# Side-chain choices in a minibinder for a ROK family protein

The target is a ROK family protein from Lactobacillaceae, and the sequence used here may be just one domain of it.

Target sequence: MTMALLALDIGGTTIKHALFTEAGERITAVQETPTEKTAADNHIAAQAGTIYQAYHHSGITGVAIASAGVVDPDTGTIVSAGYTIPGYTGTPLKQSVENSTGVPCWVENDVNCALLGELWRNHYPQQHIFCMTIGTGIGGAILINGQLYRGASFGAGEVGYVNQNGQDFQTYANTQALIHRAADAANQPFTTGYQVVHAFRDGNPDVQNAVQLWLDGIASELVNINHLLKPELFIIGGGIIEGAPEFGQLLDAAFRQRLTAQQYAATALKTATLGNEAGMYGALYHYLQKEAAHGHGHSQDDRAHV

Starting minibinder, 63 residues: NQFANLTDEEIAELEELLAELQEVLAEKKAGDPEEEPFISLFIEDTEDAINQVEVMIEQAKMR

This is the structural model for those sequences.
């Protein structure tokens, strides 16, 4: 079959997009288009339609979207969004894209898509998984009995807002928190995670200690999640953790140190592998699952009547 | 607007941070392609940080 699916990964900064086969093989290079927004509003729903049209490809049979924000996966509506995408809350993204393209569209939260992408491309046998993504924000995704758990209002996994002593987790554990801590500790003007990782690798002892303290904070929250949900596997993603495998090893050690050997033996920790493309793969997987369920309902409905 | 109460000094600090991030981003975009995917992952993180700071400044100035 020569059918193609358009995958979009919508963030506050850019929209990544490419064409894929239904088997998840990329047909085109990944393109990045700046997210169309102002200080007060955005044009993302229209932009998604414009991206679709720009491919000039009559074989596109569907659109799969990973999006920042809390998503209702049945209606494809953005239930809530943070300040980095002004005006996004309430956007009927699925309907807008379907109206402009004439093909089915399915939408899922970006961190849920990161987990789905890892599951699809890396065959994990575990049925109980917590995925955490660590970047400028911290997100989470939850698998229970092999299925995404989205919670009552689709807001499950918003671990960045878990509060400890009046402070949100992402405030002390996001990428900026690491950079600030390392810069202060080394008395150097670090502004990126890249700089911190290189100073760590060069053996700067102040940076090495700052990294460890940052990882200890993350490990403490993983312990809390472990006691609440008891996953078989944590998958940890985000630019620093995926770009610096030694940080993932240190995080695993910090996590293990906070548990008894029996508690740790039941739960593994691994780093994510798909990098910046995880969201598009997850969107595709979600799309395929939704279309399989939709197609079964249509087929049975048409034939069962007669 | 959660940033409407930032002081002029706080806004100036954010503008200085923005300039620093933009300078580092430009240097890393000229970086060694043999360090992929490492370079690409950190470029995205830096772009996200720039976006956060830009929105904070813009919303603080909308008062």
């Amino acid at each position: 079959m020569t059918m193609a699916l358009l995958a979009l990964d919508i963030g506050g900064t850019t929209i990544k997009h490419a064409l894929f086969t239904e088997a998840g093989e990329r047909i085109t290079a990944v393109q990045e288009t700046p997210t169309e927004k102002t200080a007060a509003d955005n044009h993302i729903a229209a932009q998604a339609g414009t991206i679709y049209q720009a491919y000039h490809h009559s074989g596109i049979t569907g659109v799969a979207i990973a999006s920042a924000g809390v998503v209702d996966p049945d209606t494809g509506t953005i239930v809530s969004a943070g300040y980095t995408i002004p005006g996004y809350t309430g956007t009927p993204l699925k309907q807008s894209v379907e109206n402009s393209t004439g093909v089915p569209c399915w939408v899922e939260n970006d961190v849920n898509c990161a987990l789905l992408g890892e599951l699809w491309r890396n065959h994990y046998p575990q049925q109980h998984i917590f995925c955490m993504t660590i970047g400028t924000g911290i997100g989470g995704a939850i698998l229970i009995n092999g299925q995404l758990y989205r919670g009552a209002s689709f807001g499950a996994g918003e671990v960045g807002y878990v509060n400890q002593n009046g402070q949100d987790f992402q405030t002390y554990a996001n990428t900026q928190a690491l950079i600030h801590r390392a810069a202060d500790a080394a008395n150097q003007p670090f502004t990126t995670g890249y700089q911190v990782v290189h100073a760590f690798r060069d053996g700067n002892p102040d940076v090495q200690n700052a990294v460890q303290l940052w990882l200890d904070g993350i490990a403490s929250e993983l312990v809390n999640i472990n006691h609440l949900l008891k996953p078989e596997l944590f998958i940890i993603g985000g630019g620093i953790i995926e770009g610096a495998p030694e940080f993932g090893q240190l995080l695993d050690a910090a996590f293990r140190q906070r548990l008894t050997a029996q508690q740790y033996a039941a739960t593994a920790l691994k780093t994510a592998t798909l990098g910046n493309e995880a969201g598009m793969y997850g969107a595709l997987y979600h799309y395929l699952q939704k279309e399989a369920a939709h197609g079964h309902g249509h087929s049975q409905d048409d034939r069962a009547h007669v | 607007n959660q940033f409407a109460n930032l002081t002029d000094e706080e806004i100036a600090e954010l503008e200085e941070l923005l300039a620093e991030l933009q300078e580092v981003l430009a240097e890393k975009k000229a970086g060694d392609p043999e360090e992929e995917p490492f370079i690409s992952l950190f470029i995205e993180d830096t772009e996200d940080a720039i976006n956060q700071v830009e929105v904070m400044i813009e919303q603080a100035k909308m008062r």

The site consists mainly of loops and helices. The binder's first helix lies against target Thr191, Thr192 and Tyr194. Its second runs from target Tyr194 and Ile240, past Thr13 and Thr136, to Tyr83 and Ala39.

All structures here are modeled, and every binding outcome is a prediction drawn from them rather than a measurement. Each variant is compared with the baseline, the best design up to that point.

## 1. Asp48His

What does Asp48His do in the binder's second helix?

Predicted affinity decreases, and the baseline stays. Asp48 hydrogen-bonds to target Thr13 and rests against Thr136. A bulkier, mostly neutral ring may suit these threonines less than a compact carboxylate does, but the variant cannot be placed reliably, so its contacts are unknown.

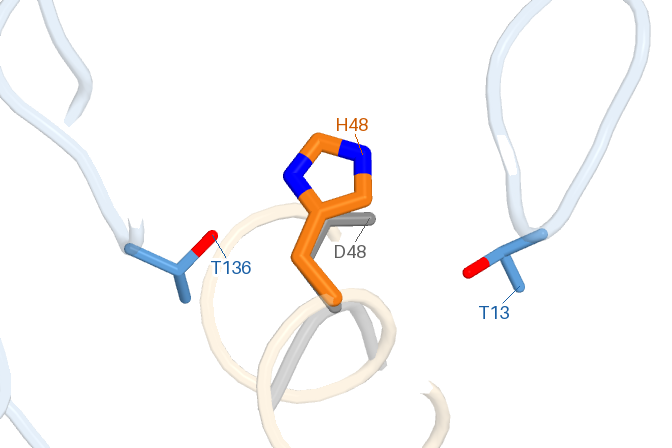
Asp48His, with the old side chain in gray, the new one in orange, and target Thr13 and Thr136 in blue. Throughout, dashed lines are the polar contacts of just the one model drawn; only those that persist from model to model count as bonds in the text.

## 2. Leu17Arg/Lys28Leu

How does the first helix respond to Leu17Arg/Lys28Leu?

The pair brings a predicted gain and becomes the baseline. Binder position 17 trades a glancing contact with target Thr191 for one with Gln176. Leu28 lies against target Tyr194, as the lysine did, and plausibly gives that ring a better nonpolar partner. Nearby, binder Glu36 gains a hydrogen bond to target His198, while binder Glu35 and Phe38 lose contact with Tyr194. Neither mutation can be credited alone.

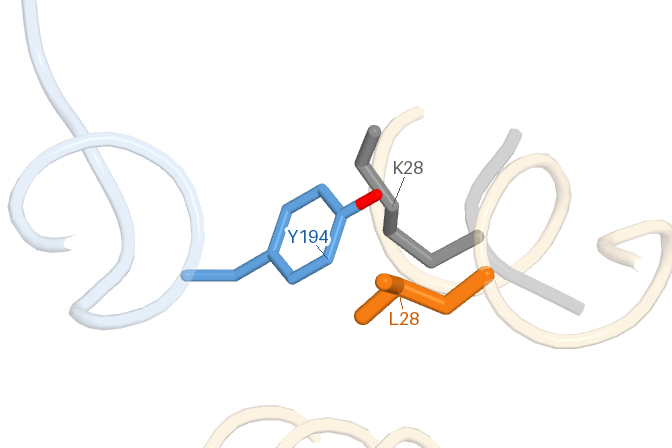
Lys28Leu beside target Tyr194.

## 3. Asp45Lys

What follows when Asp45Lys reverses a charge in the second helix?

Predicted affinity decreases sharply, so aspartate stays. Asp45 only brushes target Gly239 and Ile240, yet the variant has no dependable modeled placement. Lysine's length or charge may be hard to accommodate here.

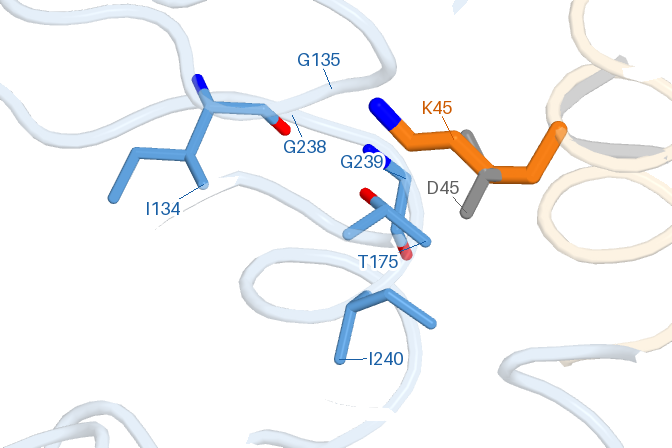
Asp45Lys laid onto the baseline pose, near target Thr175, Gly239 and Ile240.

## 4. Glu44Gly

What happens when Glu44Gly removes the neighboring side chain?

Predicted affinity is essentially unchanged, and the baseline is kept. Glu44 forms a salt bridge with target Lys16 and a hydrogen bond with Asn276, while glycine makes no lasting contact. These polar interactions may barely repay the cost of displacing water.

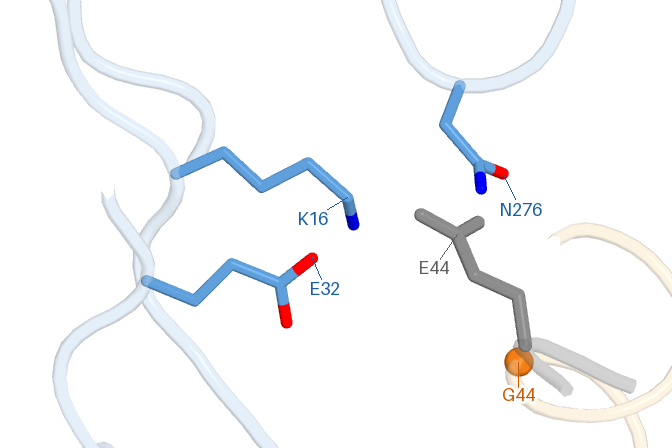
Glu44Gly with target Lys16, Glu32 and Asn276.

## 5. Asp45Phe

How does Asp45Phe, which puts an uncharged ring in the second helix, fare?

It gives a large predicted loss and is dropped. Aspartate's light contact with target Gly239 and Ile240 again gives way to an uncertain pose. Since both lysine and phenylalanine do badly, positive charge cannot be the whole explanation. The position probably needs a small side chain, a carboxylate, or both.

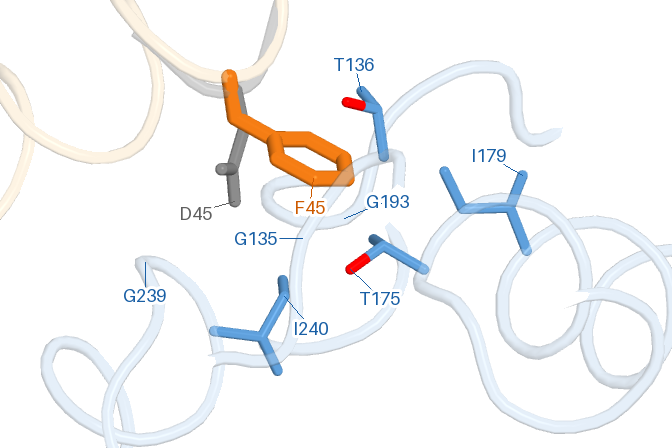
Asp45Phe among target residues including Thr136, Thr175, Ile179 and Ile240.

## 6. Phe3Tyr

What is the effect of Phe3Tyr in the binder's N-terminal loop?

Predicted affinity decreases, so phenylalanine remains. Phe3 sits against target Tyr83, whereas tyrosine finds no stable partner. The added hydroxyl may make the ring less suited to that packing.

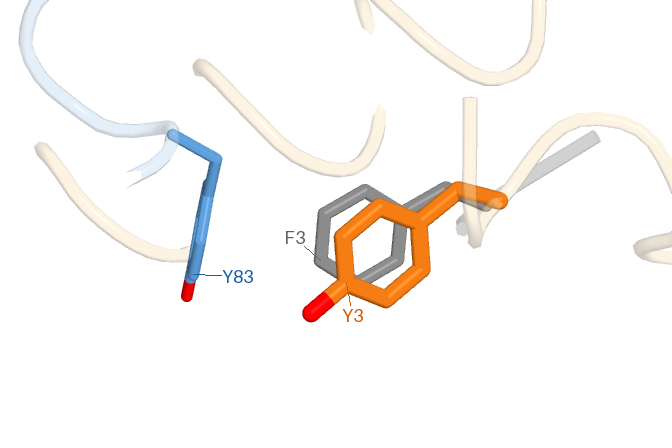
Phe3Tyr beside target Tyr83.

## 7. Glu47Thr

Does Glu47Thr, in the second helix, change the prediction?

Predicted affinity holds about level, and the mutation is not kept. Glu47 lies near the similarly charged target Glu32. Threonine removes that pairing and meets target Thr13, while binder Val55 gains contact with target Thr84. These changes look helpful, so the contacts do not explain the flat result.

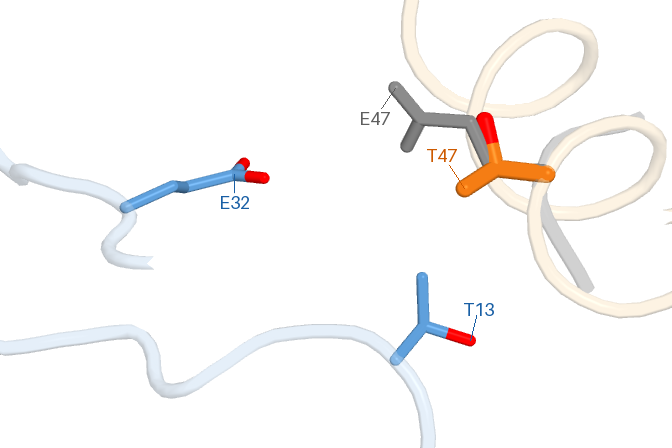
Glu47Thr with target Thr13 and Glu32.

## 8. Arg17Gln

What comes of removing a first-helix charge with Arg17Gln?

There is no clear predicted gain or loss, and arginine stays. Both side chains merely graze target Gln176. This suggests that the gain from Leu17Arg/Lys28Leu does not depend on a positive charge at position 17.

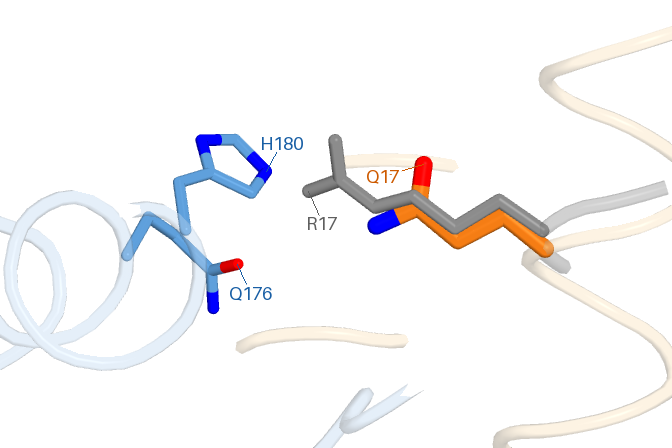
Arg17Gln near target Gln176 and His180.

## 9. Phe3Leu

How does the N-terminal loop take Phe3Leu?

The result is a predicted loss, leaving the baseline in place. Leucine is hydrophobic, but it does not keep phenylalanine's contact with target Tyr83. Together with Phe3Tyr, this suggests a preference for a side chain that is both aromatic and nonpolar.

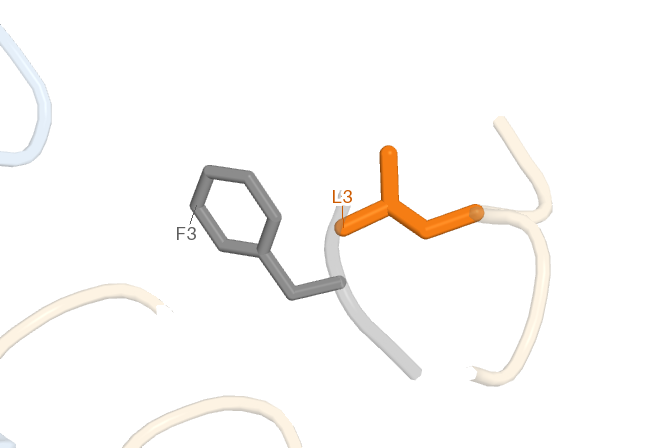
Phe3Leu, with the old binder laid onto the new pose and no target residue close enough to draw.

## 10. Ala12Glu

What does Ala12Glu do by adding a charge to the first helix?

Predicted affinity stays much the same, and alanine is retained. Neither residue makes a persistent target contact, so the carboxylate probably just faces solvent.

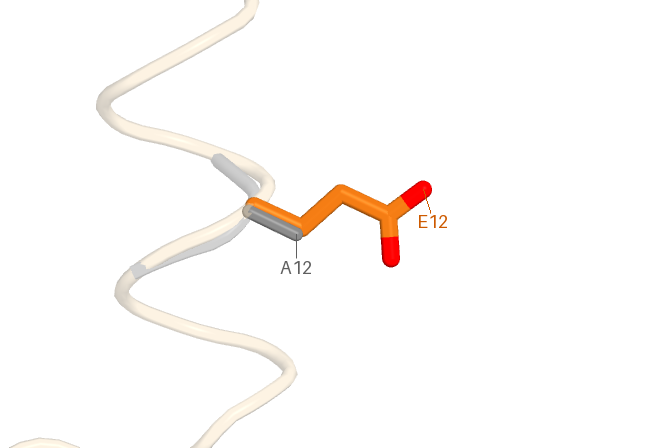
Ala12Glu, with no target residue within drawing range.

## 11. Leu41His

How does Leu41His play out near the start of the second helix?

Predicted affinity decreases, and leucine stays. Leu41 lies across target Gly239, Glu242 and Gly275, and histidine keeps the first two but loses Gly275. Glycines leave their backbone open to close packing, and leucine may fit that surface better than a flat, polar ring.

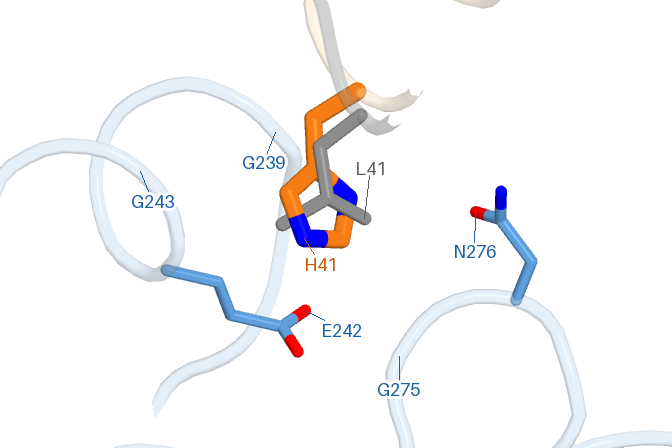
Leu41His with target residues including Gly239, Glu242 and Gly275.

## 12. Met62Leu

What does Met62Leu do in the binder's C-terminal loop?

It leaves predicted affinity about where it was and is not adopted. Both side chains rest on target Ala39, which appears to accept either nonpolar shape.

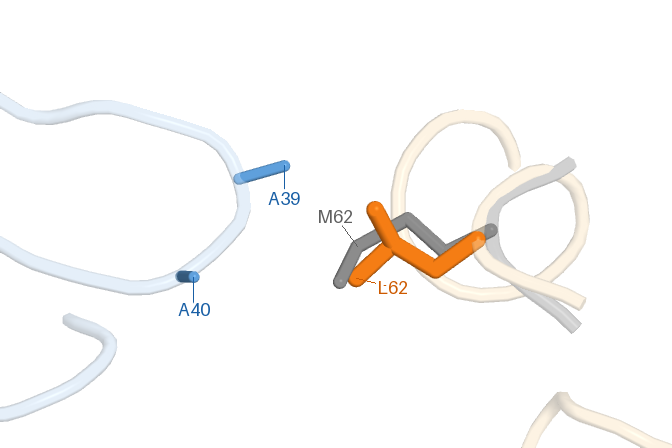
Met62Leu beside target Ala39 and Ala40.

## 13. Leu21Lys/Phe38Ile

What results from Leu21Lys/Phe38Ile, in the first helix and the connecting loop?

Predicted affinity is roughly unchanged, so the baseline stands. Where Leu21 leans on target Thr191, lysine hydrogen-bonds to that residue's backbone and to target Gln176. Phe38 covers target Gly243 and Pro245, but isoleucine only skims Gly243. Binder Asp45 also gains a hydrogen bond to target Thr175. New polar bonds may offset lost packing, or both mutations may matter little.

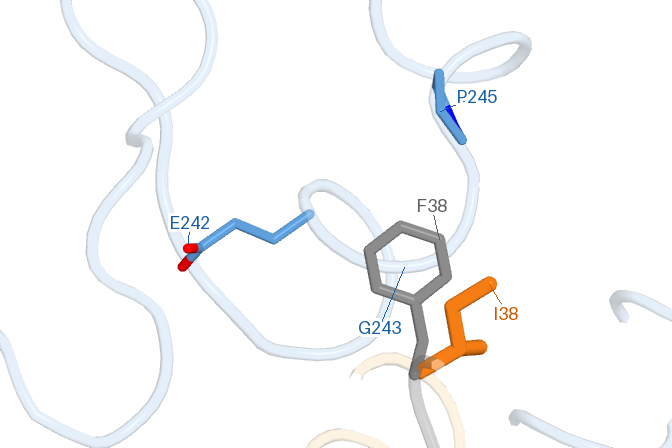
Phe38Ile with target Glu242, Gly243 and Pro245.

## 14. Ala49Glu

How does the second helix respond to Ala49Glu?

Neither a predicted gain nor a loss emerges, and alanine remains. Despite its length, glutamate only brushes target Thr136 and Gln176, as alanine does. Shifts elsewhere may cancel: binder Leu41 reaches target Asn276, for example, while binder Glu20 and Leu21 leave target Thr191.

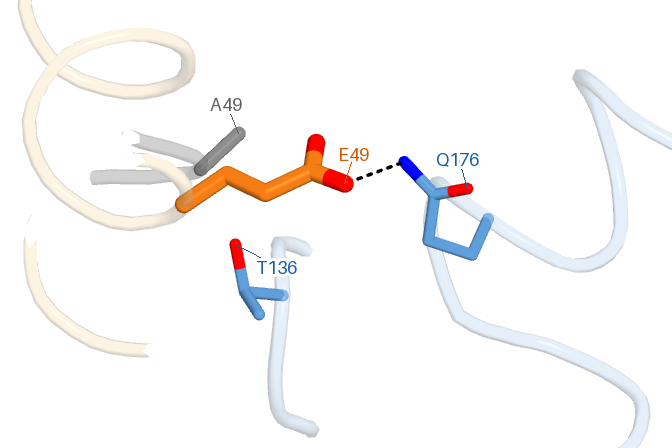
Ala49Glu near target Thr136 and Gln176.

## 15. Phe3Ala/Leu41Pro

What happens when Phe3Ala/Leu41Pro alters the N-terminal loop and second helix together?

Predicted affinity decreases, and neither mutation is kept. Ala3 loses the contact with target Tyr83. Pro41 still meets target Gly239 and Glu242 but exchanges Gly275 for Gly243. Both changes echo the earlier losses at these positions, though their shares cannot be separated.

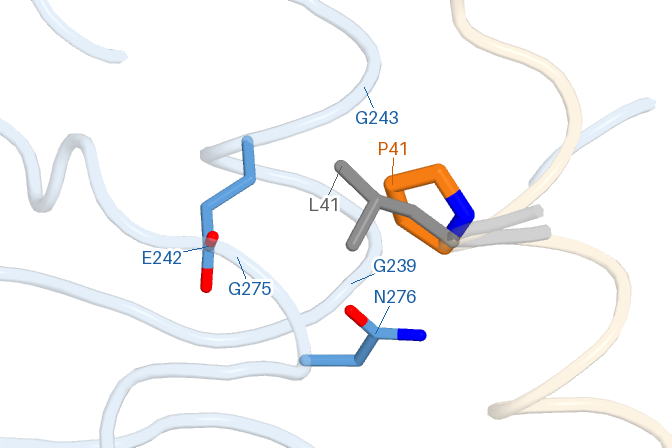
Leu41Pro with target residues including Gly239, Glu242, Gly243 and Gly275.

## 16. Gly31Ile

What does Gly31Ile do in the loop between the binder's helices?

Predicted affinity increases greatly, making this the baseline. Glycine has no regular target partner, whereas isoleucine settles against target Tyr194. Binder Ile39 also gains contact with that ring, although binder Glu36 loses its hydrogen bond to target His198. Isoleucine probably extends a hydrophobic cluster around the tyrosine, and it may also stiffen the loop.

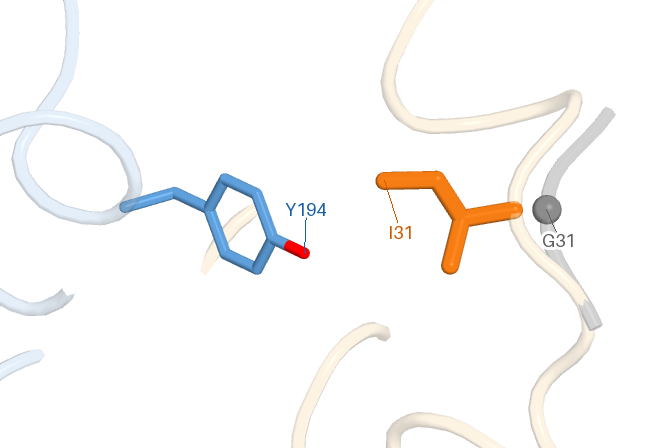
Gly31Ile beside target Tyr194.

## 17. Val24Gly

How does removing a first-helix side chain with Val24Gly turn out?

It yields a predicted gain and is carried forward. Valine presses on target Thr191 and Thr192, which glycine scarcely reaches. However, binder Arg17 now meets target His180, binder Glu27 hydrogen-bonds to target Gln195, and binder Leu28 reaches target Thr192. Less bulk may let the helix sit closer, outweighing glycine's usual cost to helix stability.

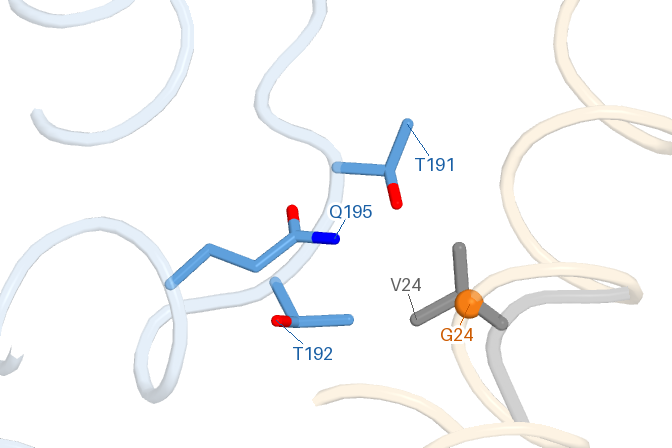
Val24Gly with target Thr191, Thr192 and Gln195.

## The resulting design

The best design overall carries Leu17Arg/Val24Gly/Lys28Leu/Gly31Ile. It shows a large predicted gain over the start, and its interface is modeled with confidence.

Final sequence: NQFANLTDEEIAELEERLAELQEGLAELKAIDPEEEPFISLFIEDTEDAINQVEVMIEQAKMR

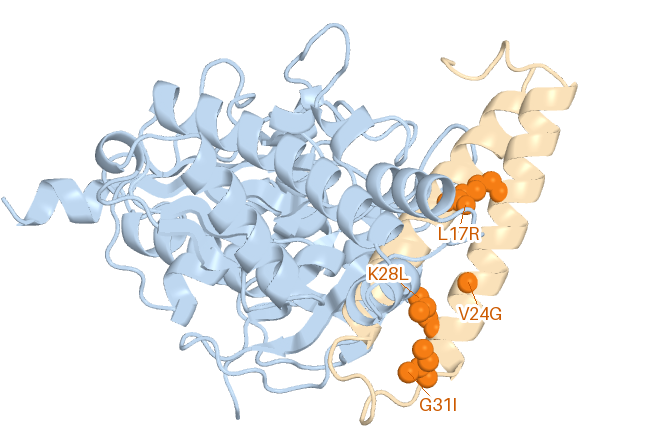
The final complex, with the target pale blue, the binder pale orange, and side chains that differ from the start as orange spheres.

## What this target wants from a binder

The predictions favor nonpolar side chains around target Tyr194, supplied by binder Leu28, Ile31, Ile39 and Phe42. Of these, only Ile31 is tested on its own. Nearby, they prefer glycine to valine at binder position 24, opposite target Thr191 and Thr192.

They also favor keeping binder Phe3 against target Tyr83, and binder Leu41 across target Gly239, Glu242 and Gly275. Short acidic side chains suit binder positions 45 and 48, which hydrogen-bond to target Thr175 and Thr13, respectively, in the final model. Binder positions 12, 17, 44, 47, 49 and 62 tolerate the single mutations tried, even when a salt bridge is lost.

The predictions argue against tyrosine or leucine at binder position 3, histidine at 41 or 48, and, most strongly, bulky replacements for Asp45.